Editing a minibinder against a Wallemia protein

The target is the translation initiation factor 3 N-terminal domain-containing protein from Wallemia.

Target sequence: MQRLISNLPKAGASYNTFRAISTTSVLHKAAGRLRDEDIVKAFDKISVVDSVTGKPQLGEDSRAVLRSIERSKYRLEVVSESGDIPLVKIIDKSEEYRKAKEKSNKEKEAKAAKSAKSKLEKEIQLTWMTSPHDLTHKLKKAHEVLSQKGKVSVVFANSSAHKRIPDVEKERIMNNVELQLGLGMNTNVARWKETEKTKRFWGFHLKGV

Starting binder: WYRRQLLAWQIFILQNLIRQARELLRSGKGLSPEQRRRLRRKLRYFRRELRRLRRAYREEMRRERRRRRR

A model of the two together, with the target as the first chain:
């Protein structure tokens, strides 16, 4: 309380410089975890996590711990600051690099698999009364998937509002949509699964060949 | 009400099929003479069906107008 020197409004240029220095110290980067020398500067005593037992070794001199490791292979990193003495672990740099590379490769593989699956398989949901605009838009997407030799499932939802449509008309409509997607029109399209007809939906399944 | 809409939807599909068949015949790529004949038969069938559906659509329109006058 008595040290609010930085807040003196009468302070000259030197006092303003003093306050700026104090503000800069408070704005020290907290974006990353403290490492190596930064740990030594911040803490005289640290607890080191034993990699074998997982139990901390309390109250070790931070400088002595930093000197005891081979700095070319290992580094110190703060794990927790919640206690009176911070928890620090010893990180193997080669192992850290290997894990980071492995994680990056897994993320790359997962992204590629997700992208490939979404391009190769599509389910199109229609009703028996789909508007011409909606039908055109949805079938354009189906054409794109089929042109890439992908798989398309086209599903016609049955609703109570459509119960008056005879099954013969439903079959006619479904067959004509199959033809519009290329089945039987001398194009490279074939069925890959048996046509489904249930009370809830009718559907057909095409693939690009 | 749904009859006229169903007819319009079927007309739309047949128009698309006719367009596709004409484009395949016009391009000519990869079609044997037998395949061309089959596609021409399909095109004639699609055109007959389109005429039938258009007549049914006009008839349904007339029936709706008569109901409104009554």
């Amino acid at each position: 309380m008595q040290r609010l020197i930085s807040n003196l409004p009468k302070a000259g240029a030197s006092y303003n410089t003093f306050r700026a220095i104090s503000t800069t110290s408070v704005l020290h980067k907290a974006a990353g975890r403290l490492r190596d020398e930064d740990i030594v500067k911040a803490f005289d005593k640290i607890s080191v996590v034993d990699s074998v037992t997982g139990k901390p070794q309390l109250g070790e001199d931070s400088r002595a711990v930093l000197r005891s490791i081979e700095r070319s292979k290992y580094r110190l990193e703060v794990v927790s600051e919640s206690g009176d003495i911070p928890l620090v672990k010893i990180i193997d740099k080669s192992e850290e690099y290997r894990k980071a590379k492995e994680k990056s490769n897994k993320e790359k593989e997962a992204k590629a698999a997700k992208s490939a699956k979404s391009k190769l398989e599509k389910e199109i949901q229609l009703t028996w009364m789909t508007s011409p605009h909606d039908l055109t838009h949805k079938l354009k997407k189906a054409h794109e998937v089929l042109s890439q030799k992908g798989k398309v499932s086209v599903v016609f939802a049955n609703s109570s509002a459509h119960k008056r449509i005879p099954d013969v008309e439903k079959e006619r409509i479904m067959n004509n949509v199959e033809l519009q997607l290329g089945l039987g029109m001398n194009t490279n399209v074939a069925r890959w699964k048996e046509t489904e007809k249930t009370k809830r939906f009718w559907g057909f399944h095409l693939k690009g060949v | 009400w749904y009859r006229r809409q169903l007819l319009a939807w079927q007309i739309f599909i047949l128009q698309n099929l006719i367009r596709q068949a004409r484009e395949l015949l016009r391009s000519g790529k990869g079609l044997s003479p037998e395949q061309r004949r089959r596609l021409r038969r399909k095109l004639r069938y699609f055109r007959r069906e389109l005429r039938r559906l258009r007549r049914a659509y006009r008839e349904e329109m007339r029936r709706e107008r008569r109901r409104r006058r009554r």

All structures and binding changes here are computed predictions, not measurements.

Round 1. Q: The binder's L17 lies against the target's N176, L179 and Q180, and its L24 against target M185. What do L17I and L24M do? A: Predicted binding is about the same, so the starting design remains the running best. I17 adds target M185, while M24 shifts to target N186. Both edits preserve hydrophobic character, which may explain the tie.

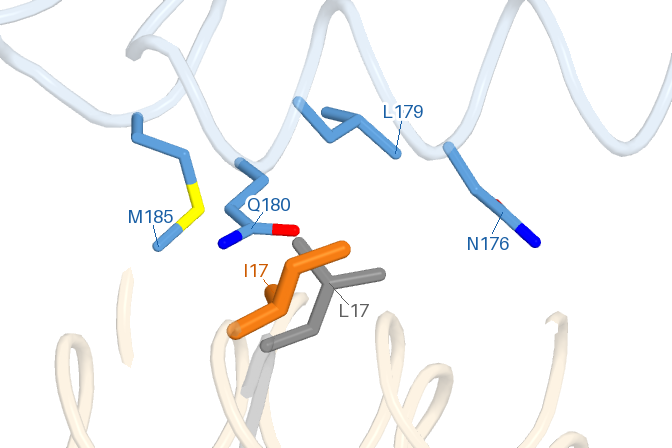
L17I beside target N176, L179, Q180 and M185, with the old side chain gray, the new one orange and target residues blue. In every panel, a dashed line is a polar contact in that particular model; the text goes by what most predictions agree on, which may be fewer bonds.

Round 2. Q: Binder Y2 contacts target R164 and I165, F12 meets target P132 and L135, L14 has no steady partner, and L17 sits as before. What follows from Y2A, F12H, L14D and L17I? A: The modelled interface improves, and all four edits carry forward. H12 hydrogen-bonds to target T136 and D14 to target N176, while I17 keeps leucine's partners. The new polar pairings may outweigh the lost tyrosine contacts, though no edit is isolated.

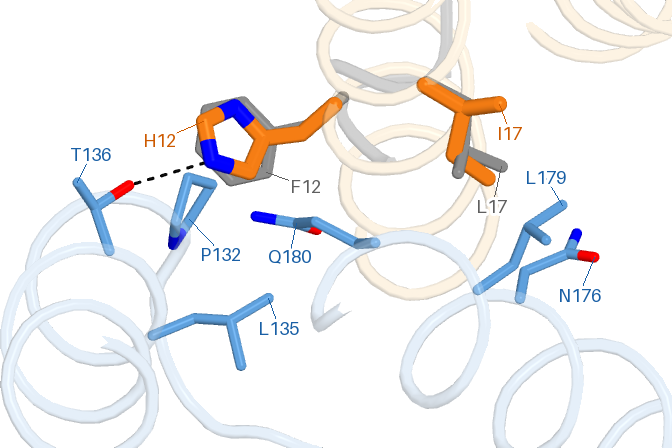
L17I and F12H with target P132, L135, T136, N176, L179 and Q180.

Round 3. Q: I17 on the binder's first helix and F46 on its second both touch target N176 and L179. How do I17L and F46Y fare? A: The predicted effect is strongly negative, and both are dropped. The binder cannot be placed reliably. Since leucine was tolerated earlier, the tyrosine's added hydroxyl is a plausible but unproven cause.

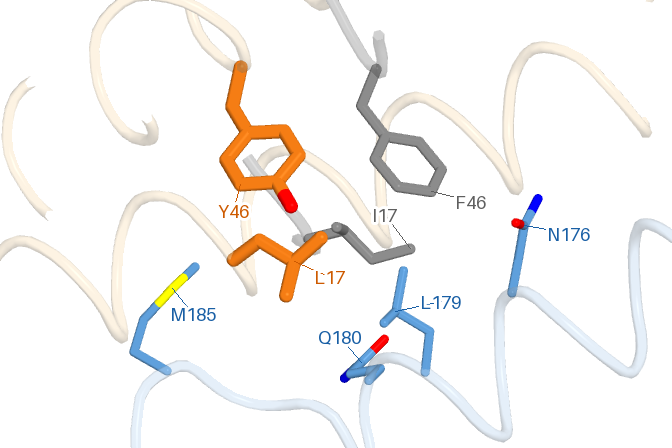
I17L and F46Y near target N176, L179, Q180 and M185.

Round 4. Q: Binder W1 rests on target M129 and R164, and L6 on target I165 and I173; A21 and R38 graze target M185 and N186, respectively. What about W1F, L6S, A21V and R38W? A: The set is predicted to diminish binding and is discarded. V21 settles against target M185, but F1 and W38 lack steady partners. Small, polar S6 scarcely reaches the target's isoleucines, probably leaving them less covered.

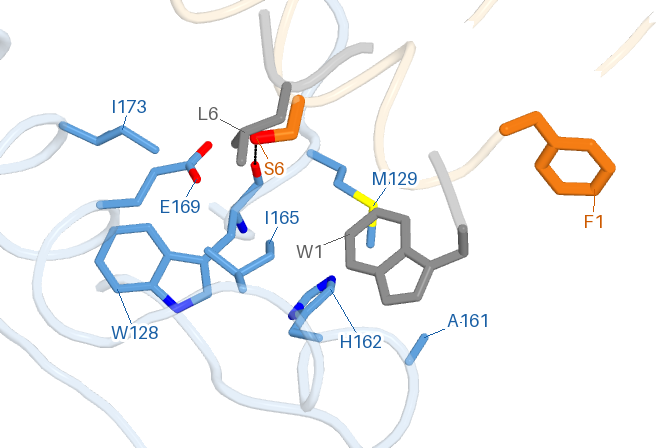
L6S and W1F near target M129, I165, E169 and I173.

Round 5. Q: Binder L24 touches target M185, and Q35 touches target N186. What comes of L24M with Q35H? A: The predicted effect is positive, giving a new running best. M24 spans both target residues, and H35 hydrogen-bonds to the backbone of M185. L24M brought no gain alongside L17I, so the histidine or the combination may matter.

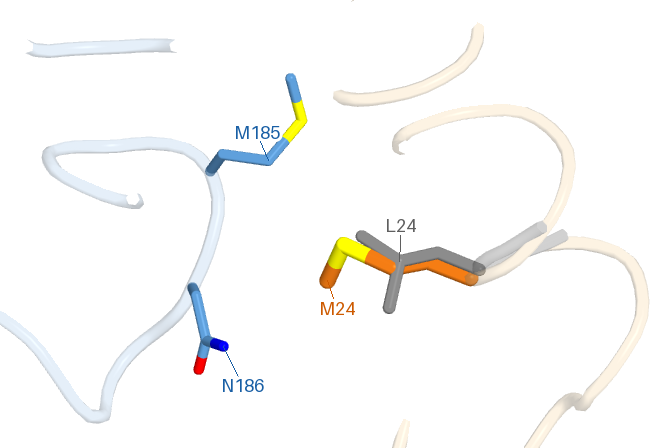
L24M beside target M185 and N186.

Round 6. Q: Binder I13 nestles among target L135, N176 and V177, while H35 holds that backbone bond. How does the design take I13F and H35S? A: The modelled interface deteriorates sharply, and neither edit stays. No dependable arrangement emerges. Phenylalanine may be too bulky for the site, and serine too short for the bond.

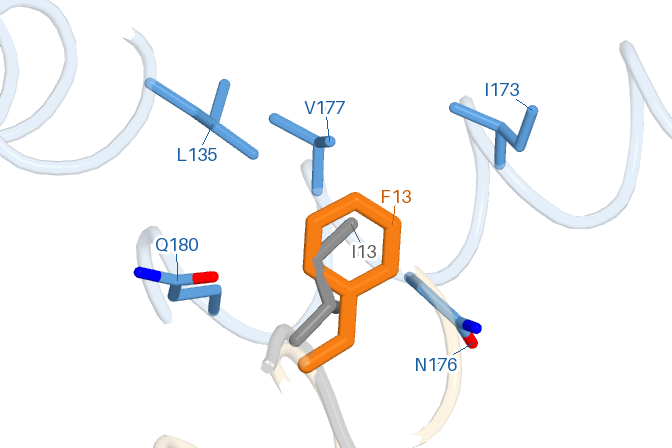
I13F among target L135, I173, N176, V177 and Q180.

Round 7. Q: Binder M24 covers target M185 and N186, and K42 lies along target L179 and M185. What happens with M24R and K42P? A: They are predicted to diminish binding greatly and are rejected. The binder's position becomes uncertain. Proline could disrupt the second helix, while arginine brings charge to a largely nonpolar contact.

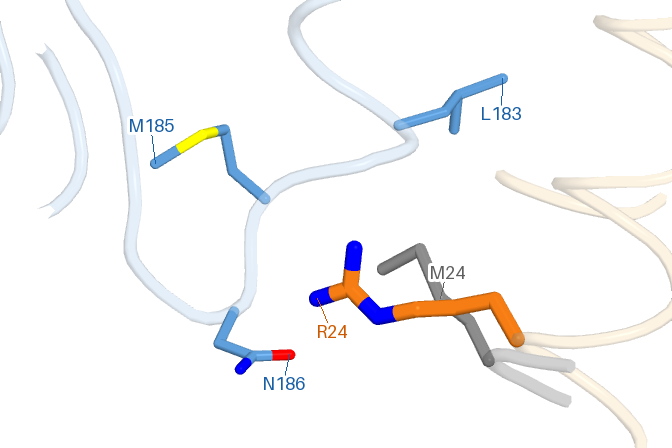
M24R near target L183, M185 and N186.

Round 8. Q: Binder L6 meets target I165 and I173, H12 bonds to target T136, L39 touches target M185, and L53 brushes target R172. What do L6D, H12L, L39F and L53Q bring? A: The predicted effect is heavily negative, so the running best stands. There is no trustworthy complex to inspect, but placing aspartate against isoleucines and removing histidine's hydrogen bond could both be costly.

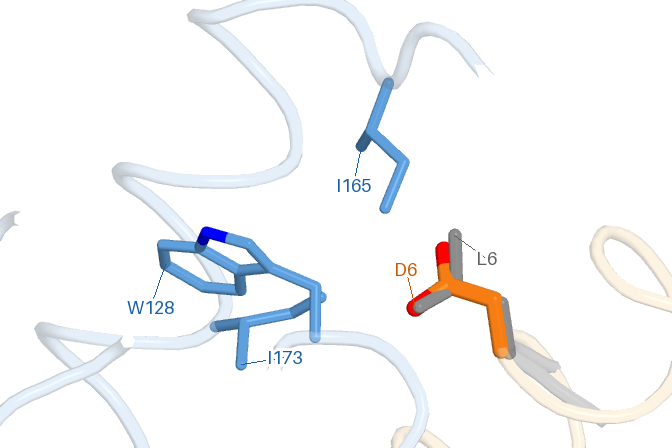
L6D with target W128, I165 and I173, the variant superimposed on the earlier design's pose.

Round 9. Q: Binder D14 now only skims target N176, while I17 contacts target N176, L179 and Q180. Where do D14T and I17M lead? A: The modelled interface deteriorates badly, and both are set aside. The placement is too uncertain for contacts to explain why. Losing aspartate's hydrogen-bonding carboxylate or isoleucine's compact shape might contribute.

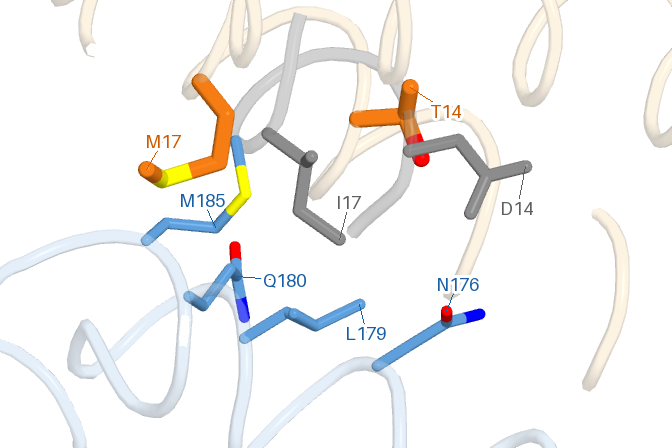
I17M and D14T near target N176, L179, Q180 and M185.

Round 10. Q: Binder K42 leans on target L179 and M185, and F46 on target N176 and L179. What is the effect of K42I and F46H? A: The pair is predicted to boost binding and joins the running best. I42 keeps both partners, and H46 keeps target L179. Isoleucine plausibly suits this greasy patch better than charged lysine, although the two edits share the credit.

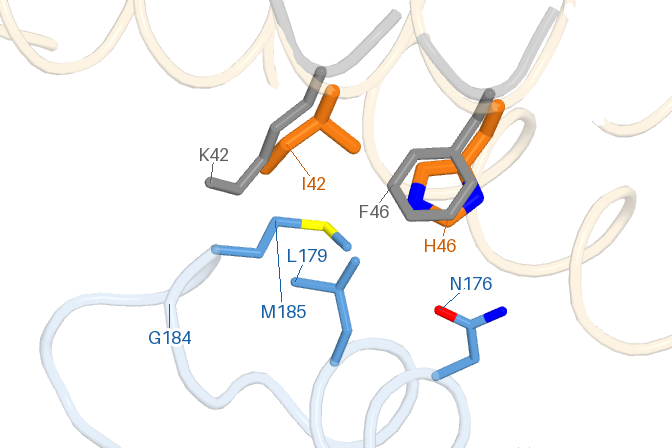
K42I and F46H with target N176, L179, G184 and M185.

Round 11. Q: Binder Q10 touches target I173, and R38 grazes target G184. How do Q10Y and R38M turn out? A: The predicted effect is strongly negative, and neither is kept. Y10 meets target I173 and hydrogen-bonds to target E169, while M38 meets target G184 and M185. Binder L6 loses target I173, perhaps displaced by the ring, but the contacts hardly explain so large a drop.

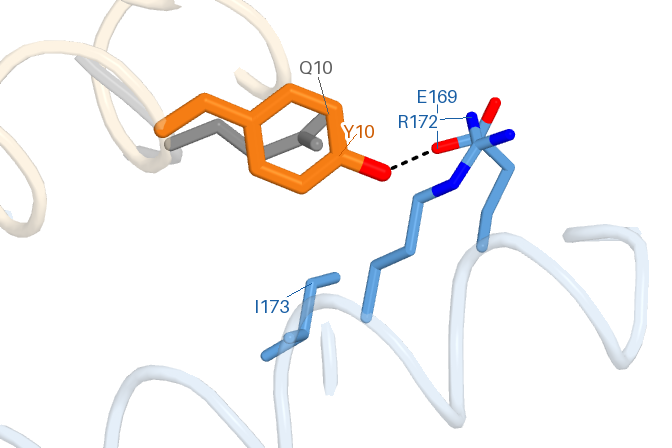
Q10Y beside target E169, R172 and I173.

Round 12. Q: Binder Q5 touches target M129, while Q20 touches target Q180 and M185 and bonds to the former's backbone. What about Q5R and Q20M? A: The predicted effect is neutral, leaving the running best in place. R5 gains a hydrogen bond to target M129's backbone, while M20 keeps its neighbours without a bond. Gain and loss may cancel.

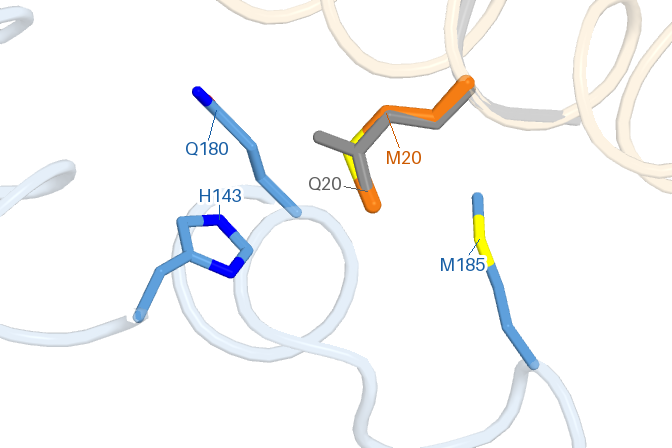
Q20M near target H143, Q180 and M185.

Round 13. Q: Binder L6 bridges target I165 and I173, and L53 has no steady partner. What do L6V and L53Y change? A: The modelled interface holds level, and neither is adopted. V6 retains target I165, Y53 brushes target E169 and R172, and binder E49 gains a bond to target N176. A smaller residue at position 6 seems tolerable if it stays hydrophobic.

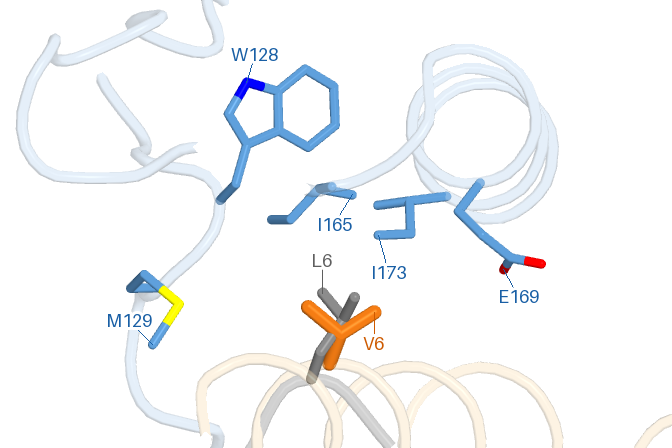
L6V with target W128, M129, I165 and I173.

Round 14. Q: Binder R3 skims target E169, and I13 sits among target L135, N176 and V177. What results from R3T and I13W? A: The modelled interface deteriorates severely, so both are dropped. T3 has no steady contact, W13 keeps only target L135, and binder W9 shifts off target W128, L135 and F156. As in round 6, an aromatic at position 13 appears too large.

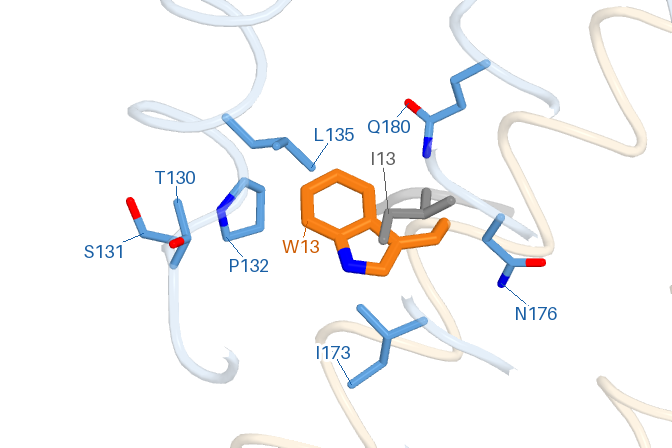
I13W near target P132, L135, I173 and N176.

Round 15. Q: Binder W1 now lacks a steady partner, and R3 lightly meets target E169. How do W1Y and R3L fare? A: Predicted binding hardly moves, and the running best stays. Y1 reaches target M129, L3 makes no lasting contact, and binder L6 and L39 each lose some packing. This end of the binder probably contributes little.

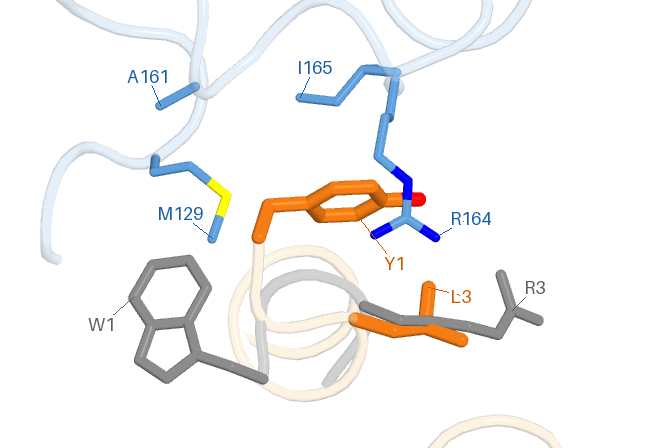
W1Y and R3L with target M129, A161, R164 and I165, the old binder superimposed on the new pose.

Round 16. Q: Binder W1 remains unengaged, A2 grazes target M129, L6 covers target I165 and I173, and E49 brushes target R172. What follows from W1L, A2R, L6Q and E49R? A: They are predicted to diminish binding steeply and are discarded. L1 and R2 add no contacts, Q6 leaves the isoleucines for target M129, and R49 sits near target R172. Lost hydrophobic cover and repulsion between arginines are likely contributors.

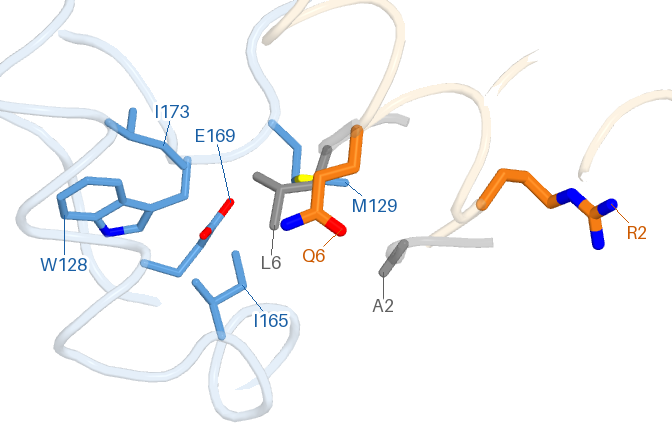
L6Q and A2R near target M129, I165, E169 and I173.

Round 17. Q: Binder Q5 rests on target M129, and R38 just reaches target G184. What do Q5F and R38Q do? A: The predicted effect is negligible, and neither carries forward. Q38 stays marginal, while F5 adds target P132. Binder H12 loses that same proline and W9 loses target T130, suggesting that contacts are merely traded.

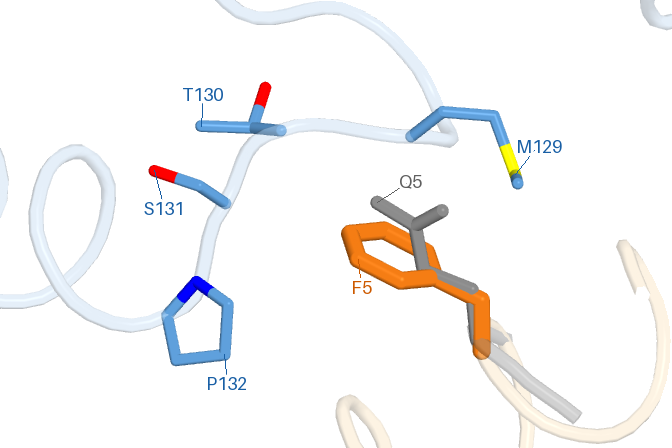
Q5F beside target M129, T130, S131 and P132.

Round 18. Q: Binder W9 lies against target T127, W128, T130, L135, F156 and I173, and Q10 also meets I173. What happens with W9L and Q10M? A: The pair is predicted to boost binding greatly, and both are kept. L9 makes only light contact, M10 lies along target R172 and I173, and binder D14 and E49 gain hydrogen bonds to target N176. Removing the bulky ring may let the helices settle, and methionine may suit I173 better, but neither edit is tested alone.

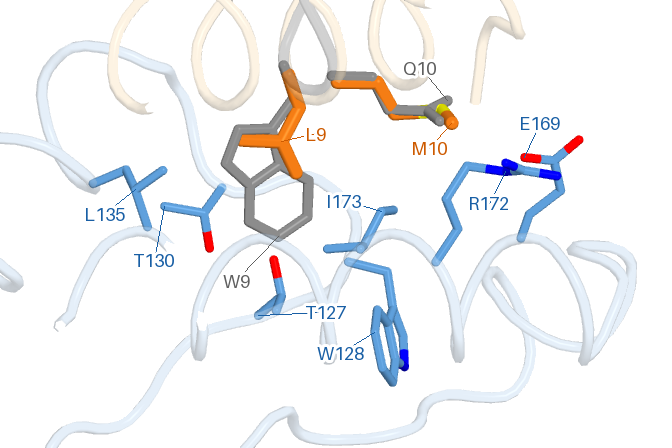
W9L and Q10M with target W128, T130, L135, R172 and I173.

The overall best comes from round 18 and is predicted to bind far better than the start. It carries Y2A, W9L, Q10M, F12H, L14D, L17I, L24M, Q35H, K42I and F46H.

Final binder: WARRQLLALMIHIDQNIIRQAREMLRSGKGLSPEHRRRLRRILRYHRRELRRLRRAYREEMRRERRRRRR

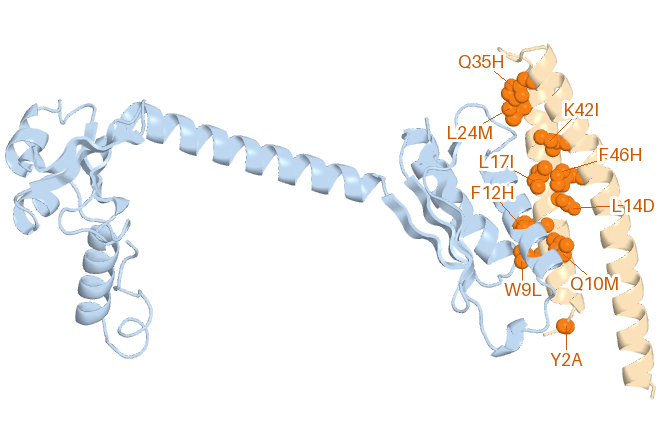
The whole final complex, with the target pale blue, the binder pale orange and side chains that differ from the start as orange spheres.

Against this target, the predictions favor medium-sized hydrophobic side chains along the binder's first helix: L6 and M10 around target I173, with leucine at 9; I13 against target L135 and V177; and I17 against target L179. Binder M24, L39 and I42 extend that cover around target M185, with H46 beside target L179. They also favor polar partners alongside: H12 for target T136, D14 and E49 for target N176, and Q20, H35 and R38 for the target's backbone. Acidic E49 also forms a salt bridge with target R172.

Because edits came in groups, the cautions are inferences. The predictions disfavor polar or charged residues at binder position 6, aromatics at 13, tyrosine at 10 or 46, proline within the second helix, and positive charge at 24 or 49. Overall, they appear to reward fit more than bulk or added contacts.